# Nanobody design review: an Hpt domain-containing protein from Chitinibacteraceae

Target sequence: MGVEQDALRPALLDAELASVERALTEVRMQIGMDLRAELLGAFLPLLQETMQRLPVALAAGEAEQAVRYAHKLKGAALQLGAGQLADGCRQIEAAARGGLLDTAAAALPRVLQLGHGLLSRLKSQ

Starting nanobody, numbered sequentially: QVQLVETGGGLVQPGGSLRLSCTASGFTSGILFMTWYRQAPGKQRELVAVITNDGSKTNYTDSVRGRFTISRDNTKNMVYLQMNSLKPEDTAVYYCNVGGGNSWGQGTQVTVSS

Structure prediction before any mutation:
């Protein structure tokens, strides 16, 4: 039996996805139109760019850049009901604002796992 | 917090035009879309138009399609609603909103009357 990683559990990703699907349904009900394609079309490229750029900014010690990426993804994640992703972004943002880049980097694996999981699940639909 | 200010309403005759503006300020990072709604007296607030944050996609309720155009200034957090061929049925208070949020401004009154 291998060492259990501090990896995203399948139930946590499933719960996050369910929350996103509820938020998309609520938008449809509020505005009377199905905007799934439009909202995901805006969200998924932002998510993908952040997953590519945020680790680089943290590794390079670029605290202001890390704050900007984390802050922007946090805002978008909240709008789509991705509360766990938003919380991870909040932790990175707060740590990077305080110059605590090791702390920010320690929070990064969970954000990447949630983000890649959401990318995979939401693109296949 | 997001603060929303709508302007550009007024009294206009049927067939006329108006351009509404919406300024969003405060916490505006990560906004995915912006919307215009309207509310006529005694009716529920209804969607008019939506635009994604980068301006790449728009949608409209059927009653305004072809007459109204939503647009935005990419250099500022501003969204516009160009309203052409106005009808008395368009009379309402018009509101903008960010995402599906509950933050509402005062709105701007549009009155179409001969």

All structures and binding effects described here were computed rather than measured, and remain predictions however plausible.

## Round 1: S29W and F33S

S29W with F33S was flagged for a large predicted affinity loss. In the binder's CDR1, S29 had only grazed target H71 and K72, while F33 had rested against target L39. The variant could not be placed reliably, so its contacts offered no explanation. The starting design remained the running best.

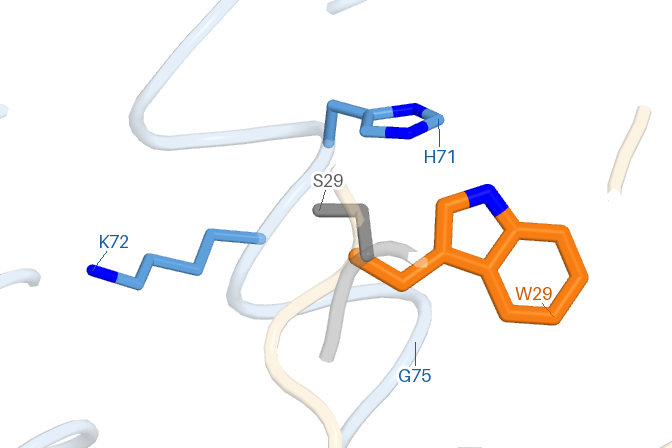
S29W near target H71, K72 and G75, with the old side chain gray, the new one orange and target residues blue. The close-ups each come from a single predicted structure, whose polar contacts are dashed; the discussion ignores those that don't recur across predictions.

## Round 2: L32W and N59Y

Relative to the running best, L32W with N59Y greatly weakened the predicted association. Binder L32 had sat among target A42, F43, A76, Q79 and L80, and N59 in CDR2 had met target M33. No dependable pose emerged, and both mutations were dropped. Tryptophan may have been too bulky for that largely nonpolar pocket.

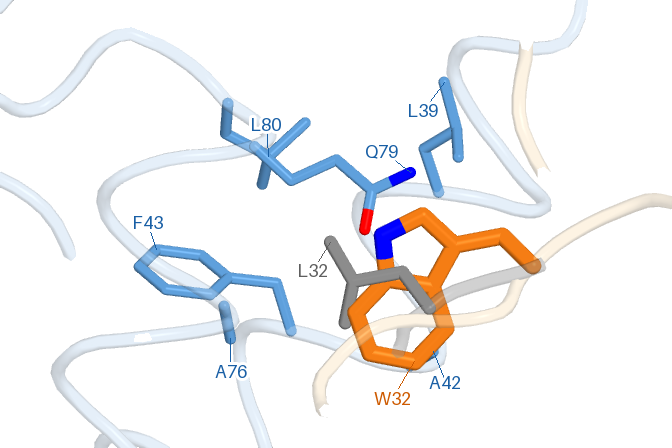
L32W among target L39, A42, F43, A76, Q79 and L80.

## Round 3: F27H and G100S

The F27H and G100S variant's modelled binding roughly paralleled the running best. Histidine kept the phenylalanine's contact with target H71 and added a hydrogen bond to it, while S100 in CDR3 only brushed target V27 and Q30. The extra bond brought no evident net benefit, and neither mutation was kept.

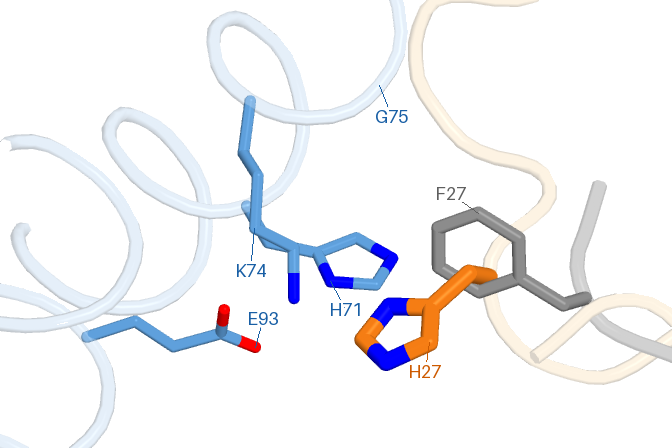
F27H beside target H71, K74, G75 and E93.

## Round 4: F33N and V50I

In models of the complex, the F33N and V50I variant bound far less favorably than the running best. Binder F33 and V50 had made hydrophobic contacts with target L39 and L35, respectively. The variant had no reliable pose and was discarded. A second setback involving a polar residue at binder position 33 suggested that the phenylalanine mattered.

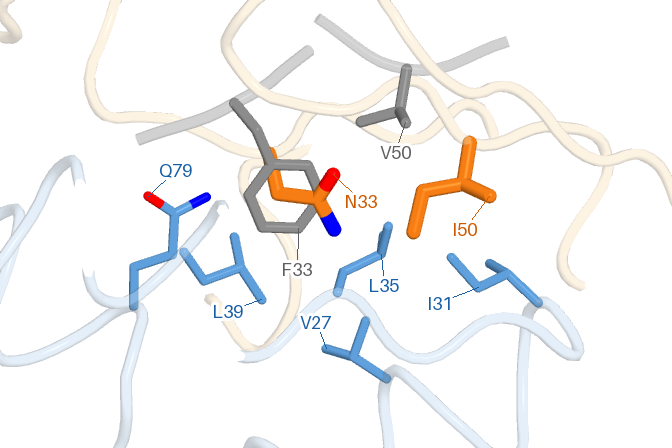
F33N and V50I near target V27, I31, L35, L39 and Q79.

## Round 5: L32F and T52I

With L32F and T52I, computed affinity improved greatly over the running best. Binder F32 kept the leucine's pocket contacts and backbone hydrogen bond to target Q79, and also reached target L39 and L46. In CDR2, I52 extended the threonine's contact with target E38 to L39 and A42. Both plausibly buried more nonpolar surface on the target's helices.

The pose also shifted. Binder T28 and S29 engaged target K74, and the backbone of binder G30 switched its hydrogen bonding from target Q79 to H71. Neither mutation could be credited alone, and both were carried forward.

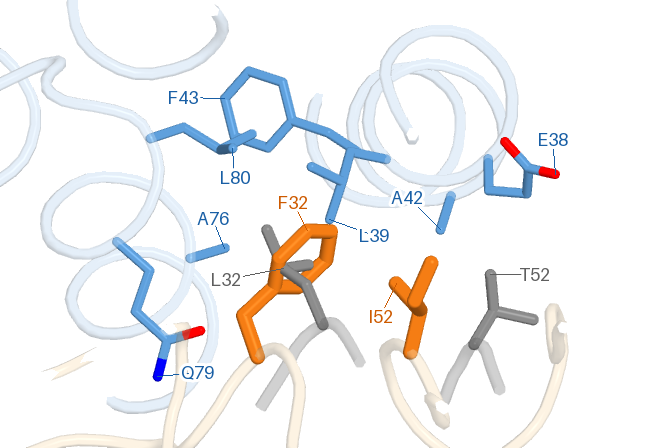
L32F and T52I with target E38, L39, A42, F43, A76, Q79 and L80.

## Round 6: S29D and F32Y

S29D with F32Y was flagged as much looser than the running best in the prediction. Binder residue 29 moved from target K74 to H71, and Y32 held no stable contact, leaving binder I31 to meet target A42 and A76. CDR1 also lost backbone hydrogen bonds to target H71 and K74. The new charge, the added hydroxyl or both may have displaced the loop. Neither mutation was retained.

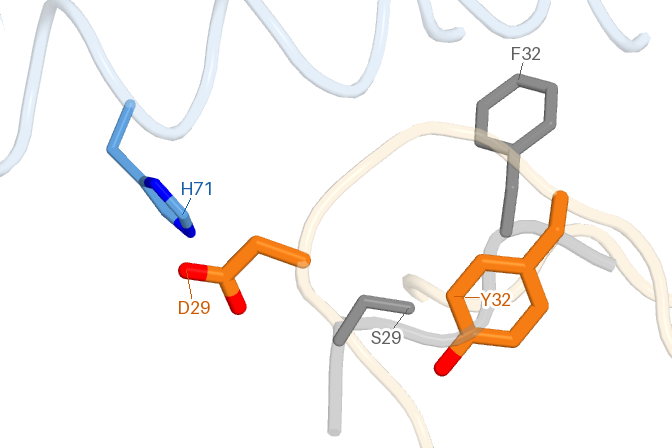
F32Y and S29D with target H71, the old binder overlaid on the new pose.

## Round 7: G30Y and G100A

The flag on G30Y with G100A was a predicted affinity gain. Binder Y30 kept a backbone hydrogen bond to target H71 and now lay against H71 and K72. Binder A100 met target V27, where glycine had only skimmed Q30. Giving these glycines side chains apparently outweighed the loss of CDR1's contacts with target K74. Both mutations joined the running best.

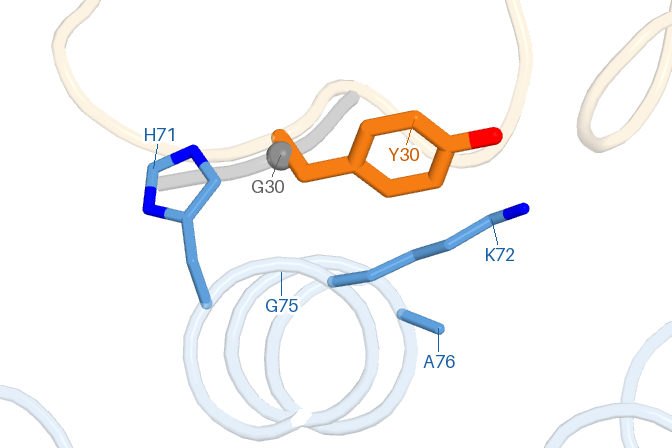
G30Y beside target H71, K72, G75 and A76.

## Round 8: I31Y and F33I

Relative to the running best, I31Y with F33I sharply weakened the modelled association. Binder residue 31 hardly reached target Q79 in either form. Binder F33 had contacted target V27, L39 and Q79, with a backbone hydrogen bond to Q79. Isoleucine met target V27, I31, L35 and L39 but let go of Q79. The pose shifted, and binder Y30 lost target H71 and K72. Hydrophobicity alone may not have sufficed at position 33, and the pair was dropped.

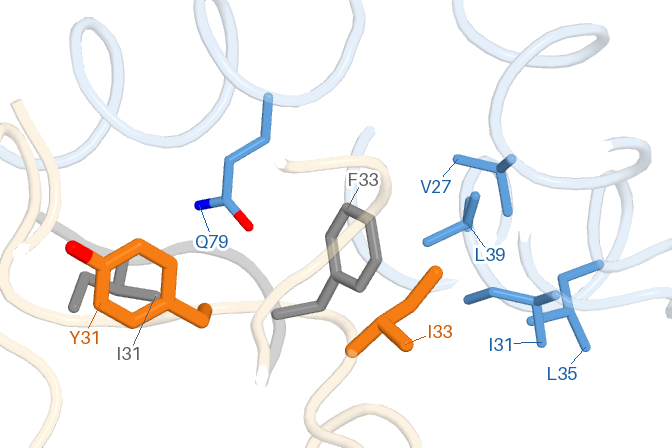
F33I and I31Y near target V27, I31, L35, L39 and Q79.

## Round 9: T28L and S56F

The T28L and S56F variant's predicted binding underperformed the running best. Binder residue 28 stayed at the fringe of target H71, while F56 made firmer contact with target A42 than serine had. However, binder F32 lost its packing against target Q79, and binder N59 its hydrogen bond to target E38. Those losses may have outweighed the new contact, and neither mutation was kept.

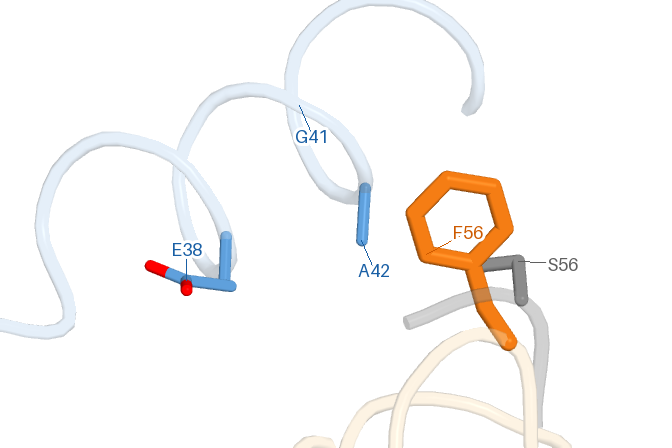
S56F beside target E38, G41 and A42.

## Round 10: K57N and N59V

In the modelled complex, the K57N and N59V variant bound more favorably than the running best. Binder K57 had lain along target E38, G41 and A42, whereas asparagine made only glancing contact. Binder V59 gave up a hydrogen bond to target E38 but nestled against M33, L35 and E38, and binder A100 gained target I31. Valine plausibly suited the two nonpolar loop residues, although its effect was not isolated. Both mutations were carried forward.

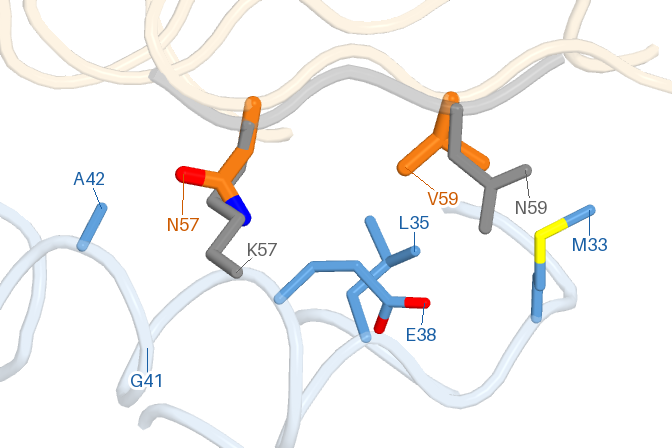
N59V and K57N with target M33, L35, E38, G41 and A42.

## Round 11: S29A and G101A

With S29A and G101A, computed affinity was about on par with the running best. Binder residue 29 remained marginal near target H71, and residue 101 lost a faint contact with target Q30. Neither position seemed to contribute much, and the running best was unchanged.

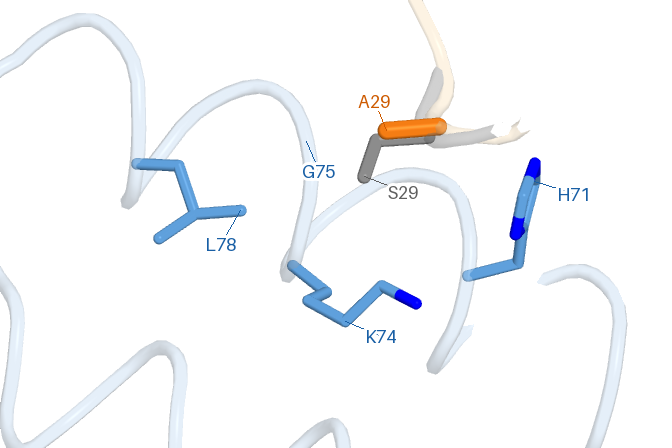
S29A near target H71, K74, G75 and L78.

## Round 12: F32Y and A100W

F32Y with A100W was flagged as looser than the running best in the model. This time binder Y32 stayed in the pocket, hydrogen bonding to the backbone of target L39 and F43. Binder W100 reached target A23 and Q79 but left I31. Binder F33 lost target V27, and binder I52 lost target A42. The cost of burying a hydroxyl, or crowding by tryptophan, may have exceeded the gains. Both were discarded.

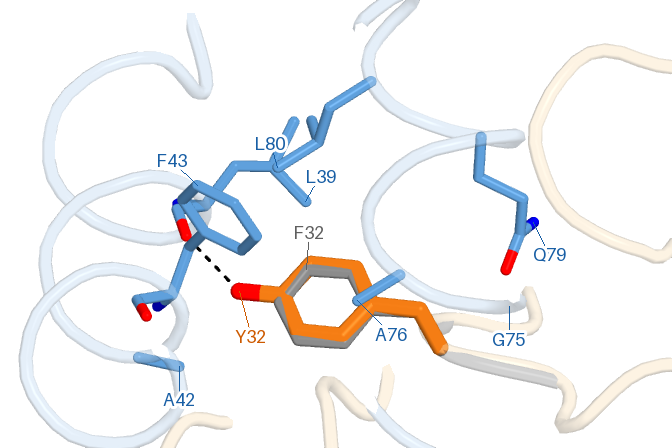
F32Y among target L39, A42, F43, A76, Q79 and L80.

## Round 13: Y30H and T35L

Y30H with T35L drew a flag for a predicted affinity loss. Binder H30 preserved the tyrosine's contacts with target H71 and K72, binder L35 settled against target I31, and the backbone of binder V98 bonded to target Q79. Yet binder F32, I52 and A100 lost packing against target Q79, A42 and V27, respectively, suggesting a poorer overall fit. The pair was dropped.

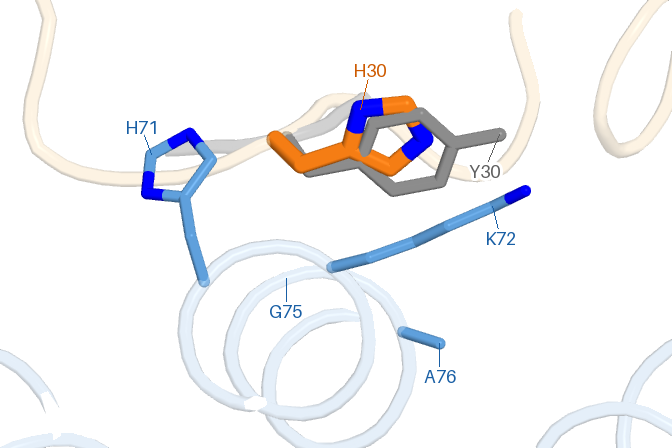
Y30H beside target H71, K72, G75 and A76.

## Round 14: I52F and N57Y

Relative to the running best, I52F with N57Y greatly weakened the computed association. Binder F52 touched the same target residues as isoleucine, and Y57 leaned on target E38. Binder V98 again bonded to target Q79, but binder F32, F33 and V50 lost packing against target Q79, V27 and L35, respectively. Two new rings in CDR2 may have propped the surfaces apart. Neither was kept.

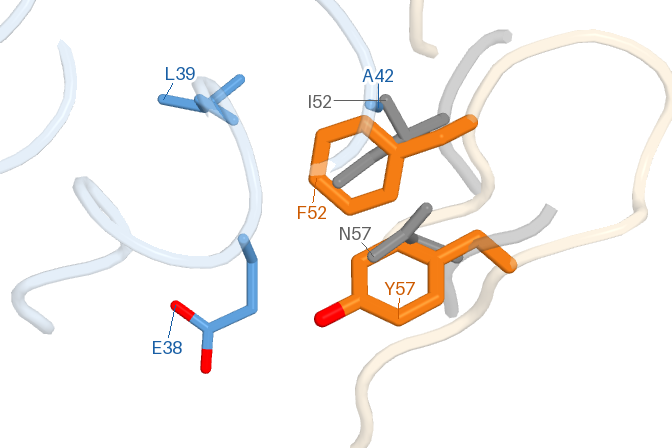
I52F and N57Y beside target E38, L39 and A42.

## Round 15: F33D and A100I

The F33D and A100I variant's predicted binding fell far short of the running best. Binder D33 added a hydrogen bond to target Q79 but lost the ring's packing against V27 and Q79. Binder I100, although larger than alanine, only grazed target V27 and Q30. Binder V50 and I52 also lost contacts. A charge probably suited this nonpolar patch poorly, and the pair was rejected.

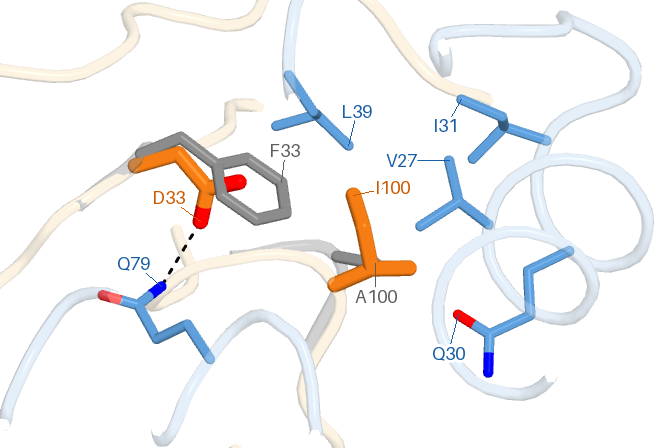
F33D and A100I near target V27, Q30, I31, L39 and Q79.

## Round 16: S29T and F33N

In the computed complex, the S29T and F33N variant bound far less favorably than the running best. Binder residue 29 stayed peripheral. Like aspartate, N33 exchanged packing against target V27 and Q79 for a hydrogen bond to Q79, while binder A100 lost target I31. Because asparagine is neutral, the missing ring seemed a likelier common cause than charge. Neither mutation was retained.

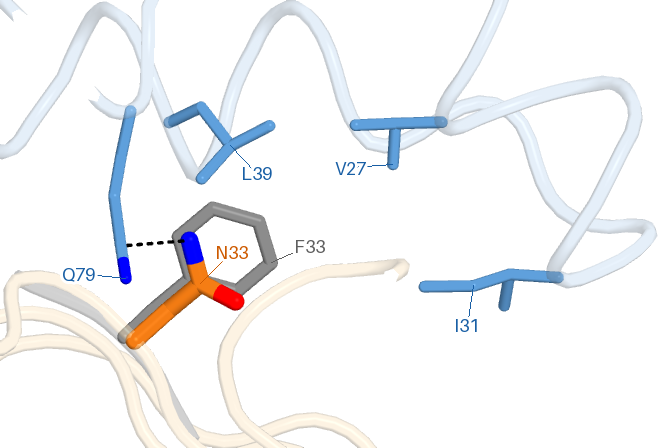
F33N near target V27, I31, L39 and Q79.

## Round 17: F32G and N57D

With F32G and N57D, computed affinity declined steeply relative to the running best. Glycine removed the ring that had filled the pocket around target F43, and aspartate put a negative charge at a position that had been near target E38. Either could have hurt, but no trustworthy pose emerged to show how. Both were dropped.

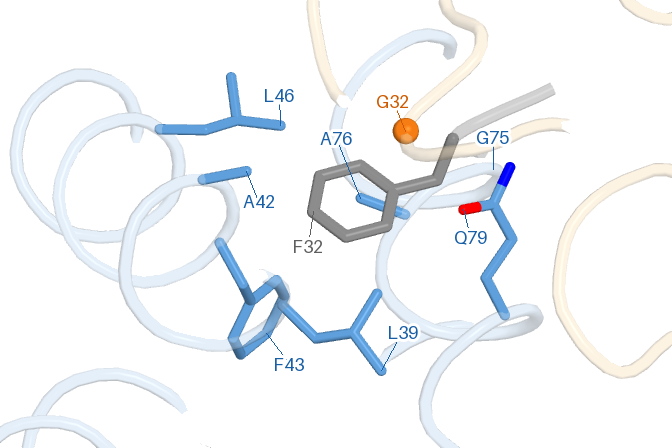
F32G among target L39, A42, F43, L46, A76 and Q79.

## The final design and the target's preferences

The best design came from round 10 and carried G30Y, L32F, T52I, K57N, N59V and G100A. It was predicted to bind far better than the starting nanobody, with a confidently modelled interface.

Final sequence: QVQLVETGGGLVQPGGSLRLSCTASGFTSYIFFMTWYRQAPGKQRELVAVIINDGSNTVYTDSVRGRFTISRDNTKNMVYLQMNSLKPEDTAVYYCNVGAGNSWGQGTQVTVSS

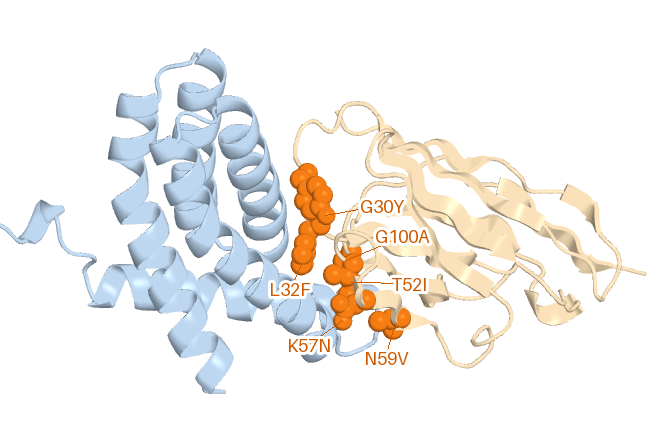
The final complex, with the target pale blue, the binder pale orange and side chains that differ from the start as orange spheres.

The predictions favored a largely hydrophobic interface centered on two binder phenylalanines. F32 filled the pocket formed by target A42, F43, L46, A76 and L80, F33 covered target V27 and L39, and both backbones hydrogen bonded to target Q79. Around them, the favored binder had tyrosine at 30 against target H71 and K72, branched aliphatic residues at 52 and 59, and a small alanine at 100. Binder V50 and framework Y37 and L47 covered the patch formed by target I31, M33 and L35.

The predictions disfavored variants that replaced binder F33, put glycine, tyrosine or tryptophan at 32, or added bulky side chains to CDR2 or position 100. Extra hydrogen bonds repeatedly failed to make up for lost packing. Because every mutation came paired with another, these preferences for individual positions remained inferences.